User: The target is a CHRD domain-containing protein from a Gemmatimonadota bacterium.

Target sequence: MASRYFLGNLLVLAVLAAACGDDETGPSEERFASVLSGAGEVPAVATSASGSASLKLRGSTMDVTVSVSNLGGAFAVHIHGPATTGQEADPVVGLPIADGVTSGTLASVTGATATSLRGLTVMKGTVSFDSALVLIRKGLAYINVHTEANPDGEIRGHIGKSATSNPDPPGGGGY

Starting nanobody, numbered sequentially: QVQLVESGGGLVQPGRSLRLSCAASGYSISHFAMAWYRQAPGKQRELVASISTSGSADYADSVKGRFTISRDNGKNTVYLQMNSLKPEDTAVYYCNVFMSSYWGQGTQVTVSS

Backbone model:
């Protein structure tokens, strides 16, 4: 049997590829994630629907993607705050949503700033885009998906710092 | 599902007042932030006013001091009181569950001498 496991070589190759063209060391990128479920709702909602969100903050810039499974009739996706798990809060950011999506990407916005919202909606002057970023960084924000069947929300997830925010070398260390 | 129906639009002279109503059905609006938008011919739809679930209101600079958004959750209705109307307020006014895909069909407001 060939027993040559060149995992070290793959790591070296991946490290070289990761080091190439990496200008990202200047701006601090903060990564956040949210797992959306009916159990996360207040009060809890019985549903087979689920979802996830990925957020990246760089200074005053936000990327956000929300993906769902087995979800029907979505009419709104919001970031809410200030709240901790189990609390309710007003929406502070509204995301533009794709029509008719029941599984897959429901909302995706790249490069949003206070002066270029890229289709996001913010609640008002004192709840600015930058204030919403502060809420996310403080762990005081959650994502909620509103549907025709559950207008107060069907799936909800708190936004927390992502465990996968650090770049990993390739070579099978991904799980 | 939530449905929104606006009423109270019309033709008025400058300096006069109108009160718009947005009747909601299908679910209670008490759990939603609500908004009024307007769209003049050839222009993009713009946010005029919003009101939170707790009754906190916000306004576009062009209408501050002249317009008041309010809600009556018992009647499942949102209002826009429009005072000191100007020709530039001429538009179709839309009710919206704020930050959502739920819109009314609109009511026309025309301010002209």
């Amino acid at each position: 049997m060939a027993s040559r496991y060149f995992l070290g070589n793959l790591l070296v190759l991946a490290v070289l590829a990761a080091a190439c063209g990496d200008d990202e060391t200047g701006p601090s990128e903060e990564r956040f994630a949210s797992v959306l479920s009916g159990a996360g709702e207040v009060p809890a909602v019985a549903t087979s629907a689920s979802g996830s969100a990925s957020l990246k903050l760089r200074g005053s810039t936000m990327d956000v993607t929300v993906s769902v499974s087995n979800l029907g009739g979505a009419f709104a996706v919001h970031i809410h705050g200030p709240a901790t798990t189990g609390q309710e809060a007003d929406p502070v950011v509204g995301l533009p949503i794709a029509d008719g999506v029941t599984s897959g990407t429901l909302a995706s916005v790249t490069g949003a700033t206070a002066t270029s919202l890229r289709g996001l909606t913010v609640m008002k002057g004192t709840v600015s885009f930058d204030s919403a970023l502060v809420l996310i960084r403080k762990g005081l924000a959650y994502i909620n998906v509103h549907t025709e069947a559950n207008p107060d929300g069907e799936i909800r997830g708190h936004i927390g710092k992502s465990a996968t925010s650090n770049p990993d070398p390739p070579g099978g260390g991904g799980y | 599902q939530v449905q929104l129906v606006e009423s109270g639009g019309g033709l008025v002279q400058p300096g006069r007042s109108l009160r718009l109503s947005c009747a909601a059905s299908g679910y209670s609006i008490s759990h939603f932030a609500m908004a009024w938008y307007r769209q003049a011919p050839g222009k993009q739809r713009e946010l005029v006013a919003s009101i939170s679930t707790s009754g906190s209101a916000d306004y576009a600079d062009s209408v501050k001091g002249r317009f008041t958004i309010s809600r009556d959750n018992g009647k499942n209705t949102v209002y826009l009181q429009m005072n000191s109307l100007k020709p530039e307020d001429t538009a179709v006014y839309y009710c919206n569950v704020f930050m959502s895909s739920y819109w009314g069909q609109g009511t026309q407001v025309t301010v002209s001498s």

Advisor: All structures and binding effects here are computed, not measured.

User: I'm worried p.Tyr27Trp + p.Ser50Gly + p.Ser54Gly might wreck binding. Should I be? In the nanobody, Tyr27 contacts target Pro151 and hydrogen-bonds to Asp152, Ser50 grazes target Met123, and Ser54 has no steady partner.

Advisor: Yes, binding is predicted to worsen sharply. No reliable pose emerges, so the new contacts are unknown. Tryptophan may be too bulky here, but the three mutations can't be separated.

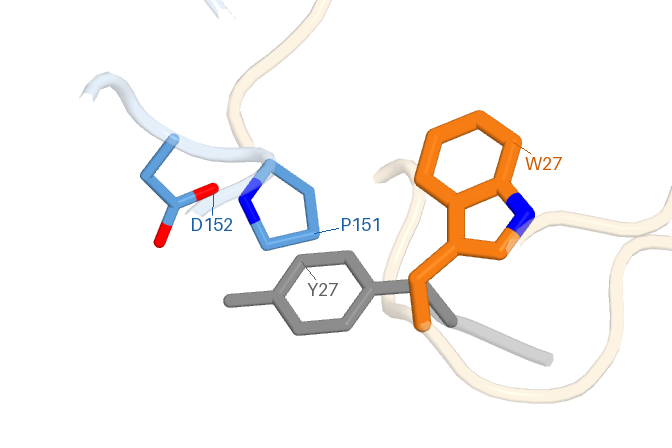
Close-up of p.Tyr27Trp near target Pro151 and Asp152, with the old side chain gray, the new one orange and target residues blue. The close-ups each come from a single predicted structure, whose polar contacts are dashed; a bond that most other predictions lack is treated as absent in the text.

User: What happens to binding with p.Ser52Thr + p.Phe98Ile + p.Met99Phe? Ser52 brushes target Met123. In CDR3, Phe98 rests on target Thr121 and Met123, while Met99 contacts target His78, Val93, Gly94 and Thr121 through Met123.

Advisor: It likely falls steeply, and the complex can't be modelled with confidence. A rigid ring may fit poorly where flexible methionine lay, though the other mutations could contribute.

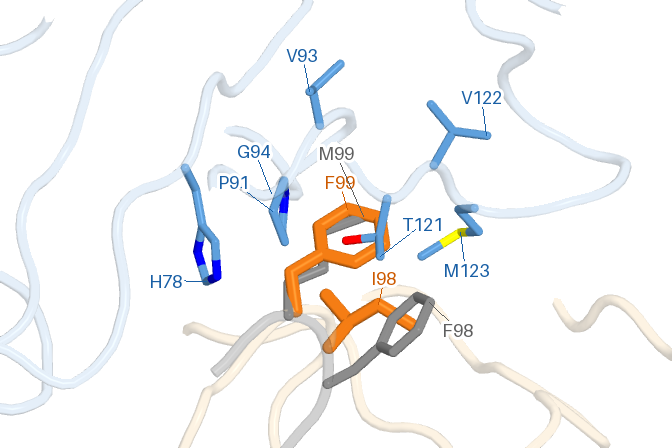
Close-up of p.Met99Phe and p.Phe98Ile with target His78, Val93, Thr121 and Met123.

User: Can I order p.Tyr27Phe + p.Tyr102Gln without losing binding? Tyr27 meets target Pro151 and Asp152, and Tyr102 lies against target Phe75.

Advisor: No, binding likely drops a long way, with no dependable pose. Phenylalanine lacks the hydroxyl, and polar glutamine probably covers target Phe75 poorly; either could matter.

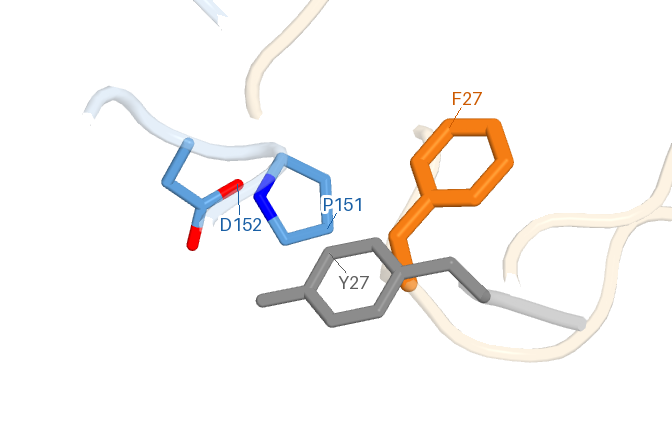
Close-up of p.Tyr27Phe beside target Pro151 and Asp152.

User: Categorise p.His31Arg + p.Ser50Leu + p.Ser101Ile: affinity-enhancing, reducing or neutral. His31 hydrogen-bonds to target Asp152, Ser50 skims target Met123, and Ser101 hydrogen-bonds to the backbone of target Phe75.

Advisor: Affinity-enhancing, by prediction, making this the best design so far. Arg31 forms a salt bridge with target Asp152, and Leu50 settles against target Met123. Ile101 keeps the backbone-to-backbone bond with target Phe75 and adds nonpolar contact with it and Ile97. Charge pairing and greater burial plausibly help, but no single mutation can take the credit.

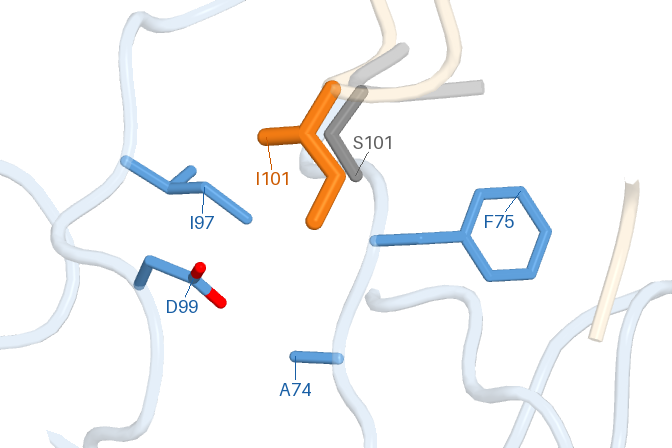
Close-up of p.Ser101Ile with target Ala74, Phe75, Ile97 and Asp99.

User: What is the net effect of p.Arg31Phe + p.Leu50Ser + p.Ile101Ser on that design? These residues currently meet target Asp152, Met123, and Phe75 with Ile97, respectively.

Advisor: A large predicted loss. Phe31 touches target Asp152 but cannot pair with its charge, Ser50 leaves target Met123, and Ser101 holds target Phe75 but not Ile97. Nanobody Tyr102 also loses a hydrogen bond to target Glu148. Surrendering the previous step's gains probably explains the drop.

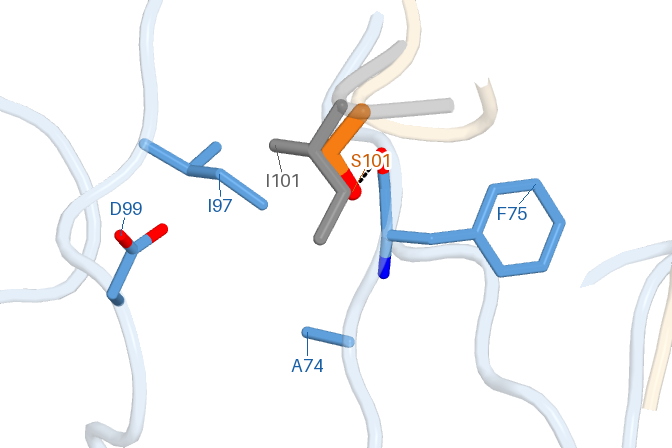
Close-up of p.Ile101Ser with target Ala74, Phe75, Ile97 and Asp99.

User: If the best design so far acquires p.Tyr27Arg + p.Met99Pro + p.Ser100Phe, which way does binding move? Tyr27 bonds to target Asp152, Met99's backbone bonds to target His78, and Ser100 touches target Phe75.

Advisor: Far downward, most likely, with no trustworthy pose. Proline restricts the backbone and lacks methionine's reach, while phenylalanine may crowd position 100. The individual effects remain unresolved.

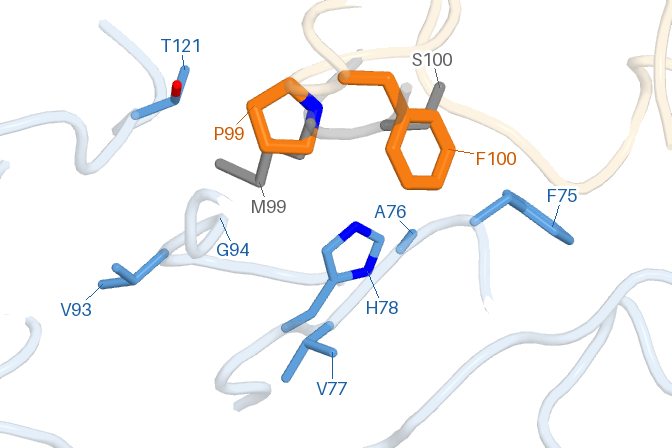
Close-up of p.Met99Pro and p.Ser100Phe, overlaid on the earlier design's pose, near target Phe75, His78 and Val93.

User: Should I worry about p.Ser52Thr + p.Phe98Met + p.Ser100Thr? Ser52 has no stable contact now, Phe98 covers target Thr121 through Met123, and Ser100 adjoins target Phe75.

Advisor: Yes, binding is predicted to worsen. Thr100 adds contact with target Ala76 and Thr52 grazes target Met123, but Met98 only brushes target His78, Thr121 and Val122. Losing the ring's broad face may outweigh those additions.

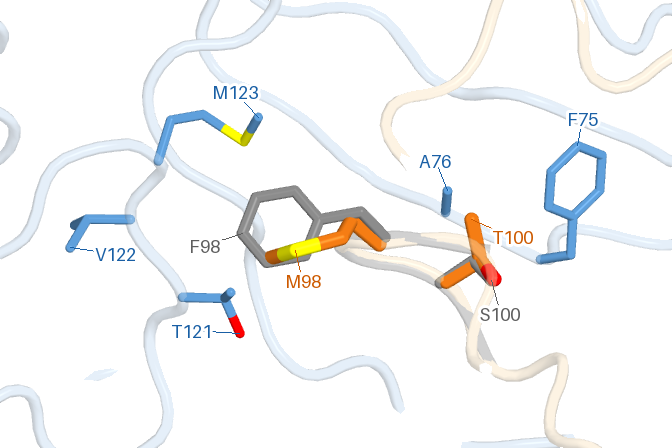
Close-up of p.Phe98Met and p.Ser100Thr with target Phe75, Ala76, Thr121 and Met123.

User: What happens with p.Tyr27Phe + p.Ser100Thr + p.Tyr102Asn? Tyr27 contacts target Pro151 and Asp152. Ser100 and Tyr102 touch target Phe75, and Tyr102 also bonds to target Glu148.

Advisor: Binding likely plunges, and the nanobody's placement becomes uncertain. This resembles the earlier step pairing Phe27 with a polar residue at 102, and again the cause isn't isolated.

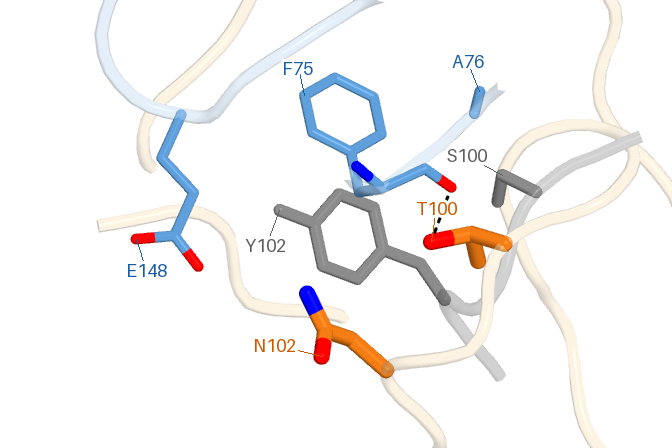
Close-up of p.Ser100Thr and p.Tyr102Asn near target Phe75, Ala76 and Glu148.

User: Can I order p.Tyr27Leu + p.Ser54Gly without losing binding? Tyr27 still leans on target Pro151 and bonds to Asp152; Ser54 has no lasting contact.

Advisor: Yes, predicted binding improves, and both mutations carry forward. Leu27 keeps target Pro151 without the hydrogen bond, so that bond appears dispensable. Gly54 makes no steady contact. Leucine may suit proline's nonpolar ring, or glycine may relax CDR2, but the contacts don't explain the gain.

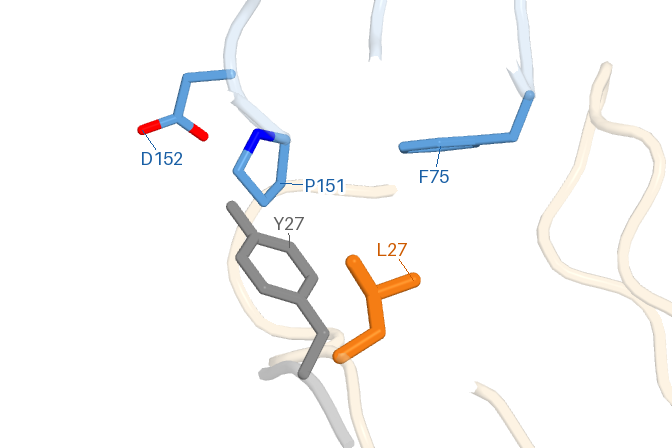
Close-up of p.Tyr27Leu with target Phe75, Pro151 and Asp152.

User: How would you categorise p.Tyr102Leu? Tyr102 lies against target Phe75 and Glu148, hydrogen-bonding to the latter.

Advisor: Affinity-enhancing in the prediction, so it joins the best design so far. Leu102 keeps target Phe75 and releases Glu148, which now contacts nanobody Val2 and hydrogen-bonds to its backbone. Ile101 also reaches target Asp99. Leucine probably preserves nonpolar cover while making room for the nanobody's N-terminus.

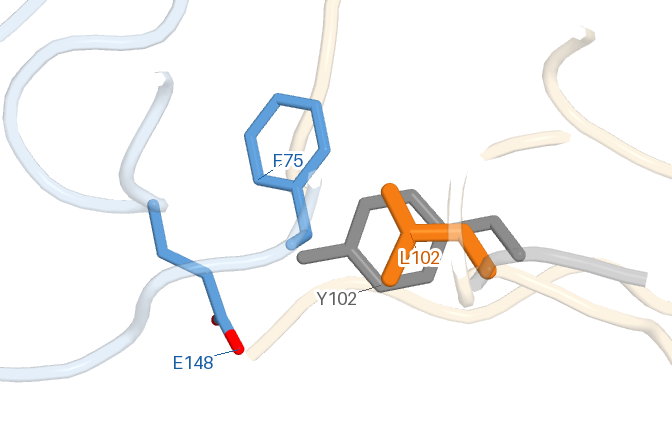
Close-up of p.Tyr102Leu beside target Phe75 and Glu148.

User: What is the net effect of p.Met99Asn? Met99 bonds through its backbone to target His78 and nestles among target Pro91, Val93, Gly94 and Thr121 through Met123.

Advisor: A heavy loss in computed binding. Asn99 hydrogen-bonds to the backbone of target Gly94 and Leu95 but abandons most of methionine's contacts. Phe98 takes over the bond to target His78, and Val2 loses its bond to target Glu148. New polar bonds apparently can't replace filling this largely nonpolar site.

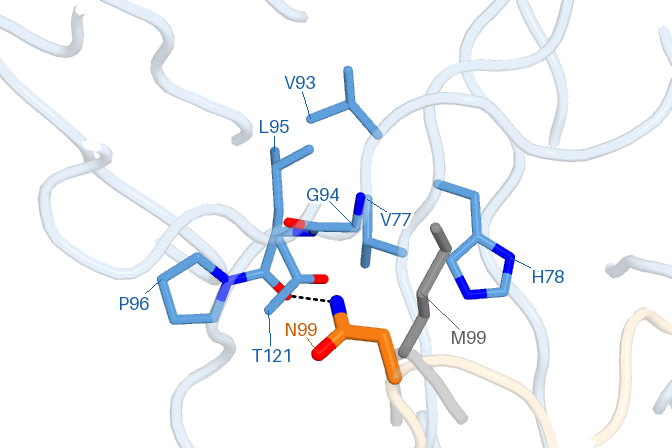
Close-up of p.Met99Asn with target His78, Val93, Gly94, Leu95 and Thr121.

User: Which way would binding move with p.Arg31Lys + p.Phe98Met + p.Ile101Lys? Arg31 pairs with target Asp152, Phe98 covers target Thr121 through Met123, and Ile101 touches target Phe75, Ile97 and Asp99.

Advisor: Downward, most likely. Salt bridges link Lys31 to target Glu88 and Asp152, Lys101 to target Asp99, and nanobody Asp58 to target Lys124. However, Met98 merely skims target His78, Lys101 keeps only its backbone bond to target Phe75, and nanobody Phe32 leaves target Pro151. The added charge pairs seem not to repay the lost packing.

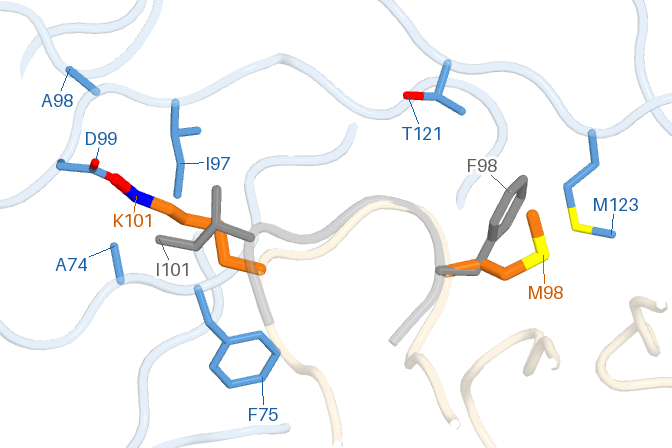
Close-up of p.Ile101Lys and p.Phe98Met with target Phe75, Ile97, Asp99, Thr121 and Met123.

User: Might p.Met99Tyr wreck binding? Met99 occupies the site between target His78, Val93 and Met123.

Advisor: Yes, binding is predicted to be much weaker. Tyr99 keeps the backbone bond to target His78 but lies against only Gly94 and Thr121, and nanobody Phe32 loses target Phe75. Since asparagine also fares badly, the site probably needs methionine's flexible, nonpolar shape more than bulk.

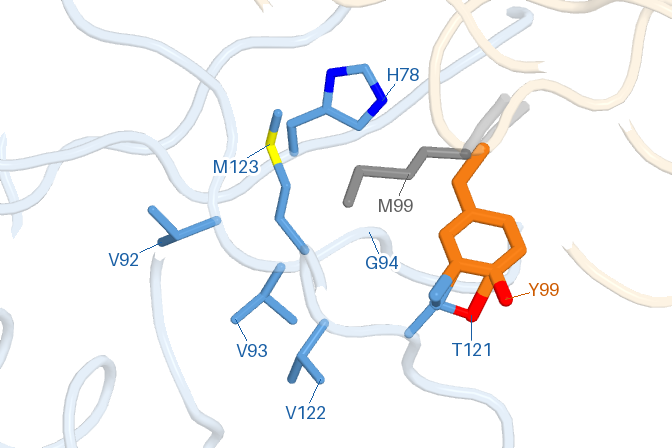
Close-up of p.Met99Tyr with target His78, Val93, Gly94, Thr121 and Met123.

User: What happens with p.Leu102Thr? Leu102 sits against target Phe75.

Advisor: Binding likely falls sharply. Thr102 hardly reaches target Phe75 or Glu148, the pose shifts, and nanobody Met99 loses target His78 and Pro91 while picking up Leu95. Threonine seems too short and polar to brace CDR3 as leucine or tyrosine does.

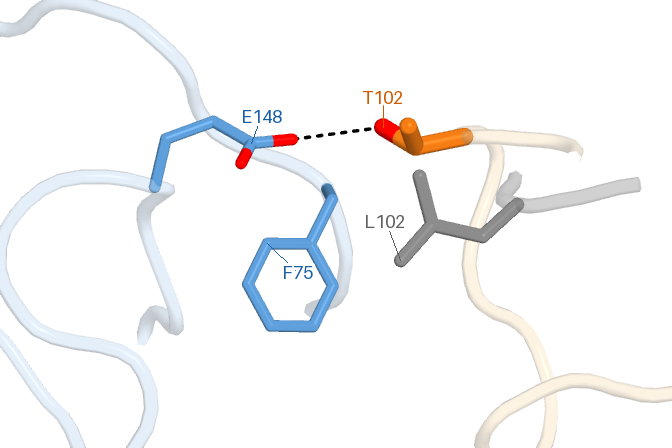
Close-up of p.Leu102Thr beside target Phe75 and Glu148.

User: Can I order p.Arg31Lys + p.Leu102Tyr without losing binding? Arg31 forms a salt bridge with target Asp152, and Leu102 contacts target Phe75.

Advisor: No, binding likely drops. Lys31 keeps the salt bridge and Tyr102 bonds to target Glu148, but Val2 loses that glutamate and Ile101 loses target Asp99. This reverses the contacts gained with leucine, so tyrosine is the likelier cause, though lysine may contribute.

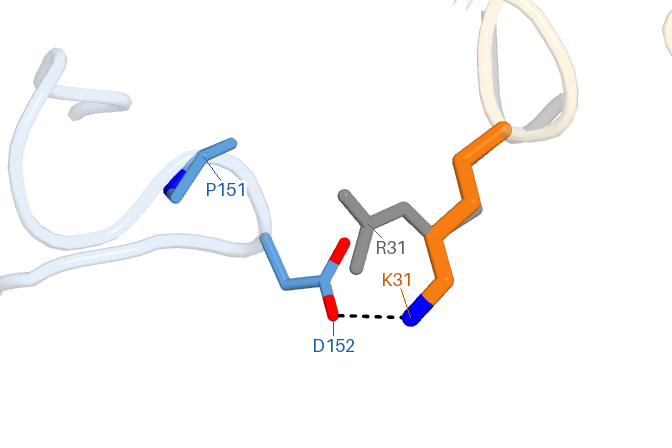
Close-up of p.Arg31Lys near target Pro151 and Asp152.

User: Categorise p.Phe98Tyr + p.Ile101Tyr + p.Leu102Lys. Phe98 covers target Thr121 through Met123, Ile101 meets target Phe75, Ile97 and Asp99, and Leu102 also touches target Phe75.

Advisor: Strongly affinity-reducing, as modelled. Tyr98 bonds to the backbone of target Val122, Lys102 pairs with target Glu148, and Tyr101 leaves target Ile97 to bond with Gly94, Gly119 and Thr121. Meanwhile nanobody Phe32 and Ser100 stop packing against target Phe75, which may cost more than the polar contacts return.

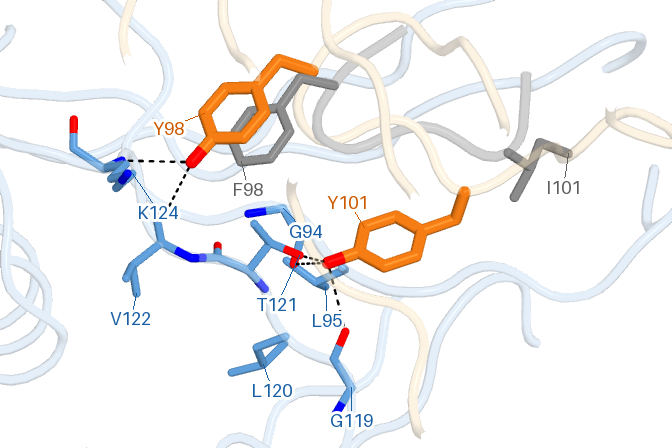
Close-up of p.Ile101Tyr and p.Phe98Tyr with target Gly94, Gly119, Thr121 and Val122.

User: What is the net effect of p.Leu27Val + p.Leu50Ser + p.Leu102Tyr? Leu27 rests on target Pro151, Leu50 now only grazes target Met123, and Leu102 contacts target Phe75.

Advisor: A large predicted loss. Val27 and Ser50 make no steady contact, probably being too short. Tyr102 keeps target Phe75 and bonds to Glu148, which Val2 again loses. Several losses plausibly add up.

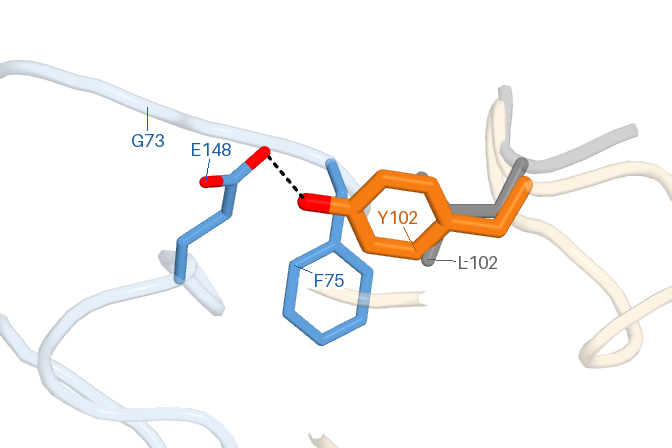
Close-up of p.Leu102Tyr with target Gly73, Phe75 and Glu148.

User: Which design is best overall, and what does this target want?

Advisor: The best carries p.Tyr27Leu + p.His31Arg + p.Ser50Leu + p.Ser54Gly + p.Ser101Ile + p.Tyr102Leu. It is predicted to bind far better than the starting nanobody, with a confidently modelled interface.

Its sequence is: QVQLVESGGGLVQPGRSLRLSCAASGLSISRFAMAWYRQAPGKQRELVALISTGGSADYADSVKGRFTISRDNGKNTVYLQMNSLKPEDTAVYYCNVFMSILWGQGTQVTVSS

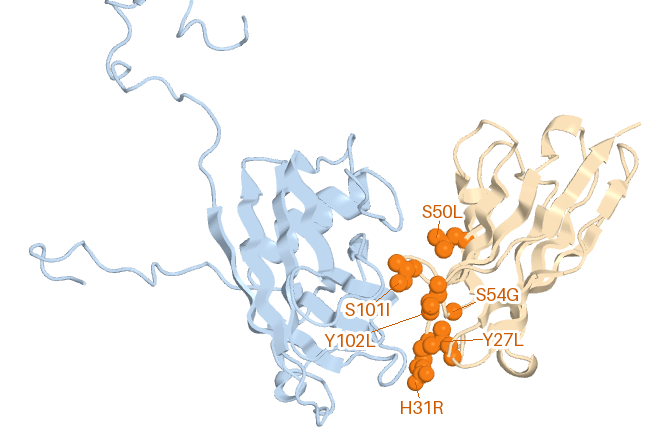
The whole final complex, with the target pale blue, the nanobody pale orange and side chains that differ from the start as orange spheres.

The predictions favor a largely nonpolar interface carried by CDR3. Nanobody position 99 wants methionine among target His78, Val93 and Met123, and 98 seems to want phenylalanine over target Thr121 through Met123. Around target Phe75, they favor the nanobody's Phe32, Ser100, Ile101 with its backbone bond, and Leu102, which appears to leave target Glu148 free for nanobody Val2.

In CDR1, they favor leucine at 27 against target Pro151 and a positive charge at 31 for target Asp152. Those choices, like Leu50, Gly54 and Ile101, are supported only in combination.

The predictions argue against rings or polar residues at 99, short polar residues at 102, and trading close nonpolar contact for extra hydrogen bonds or salt bridges.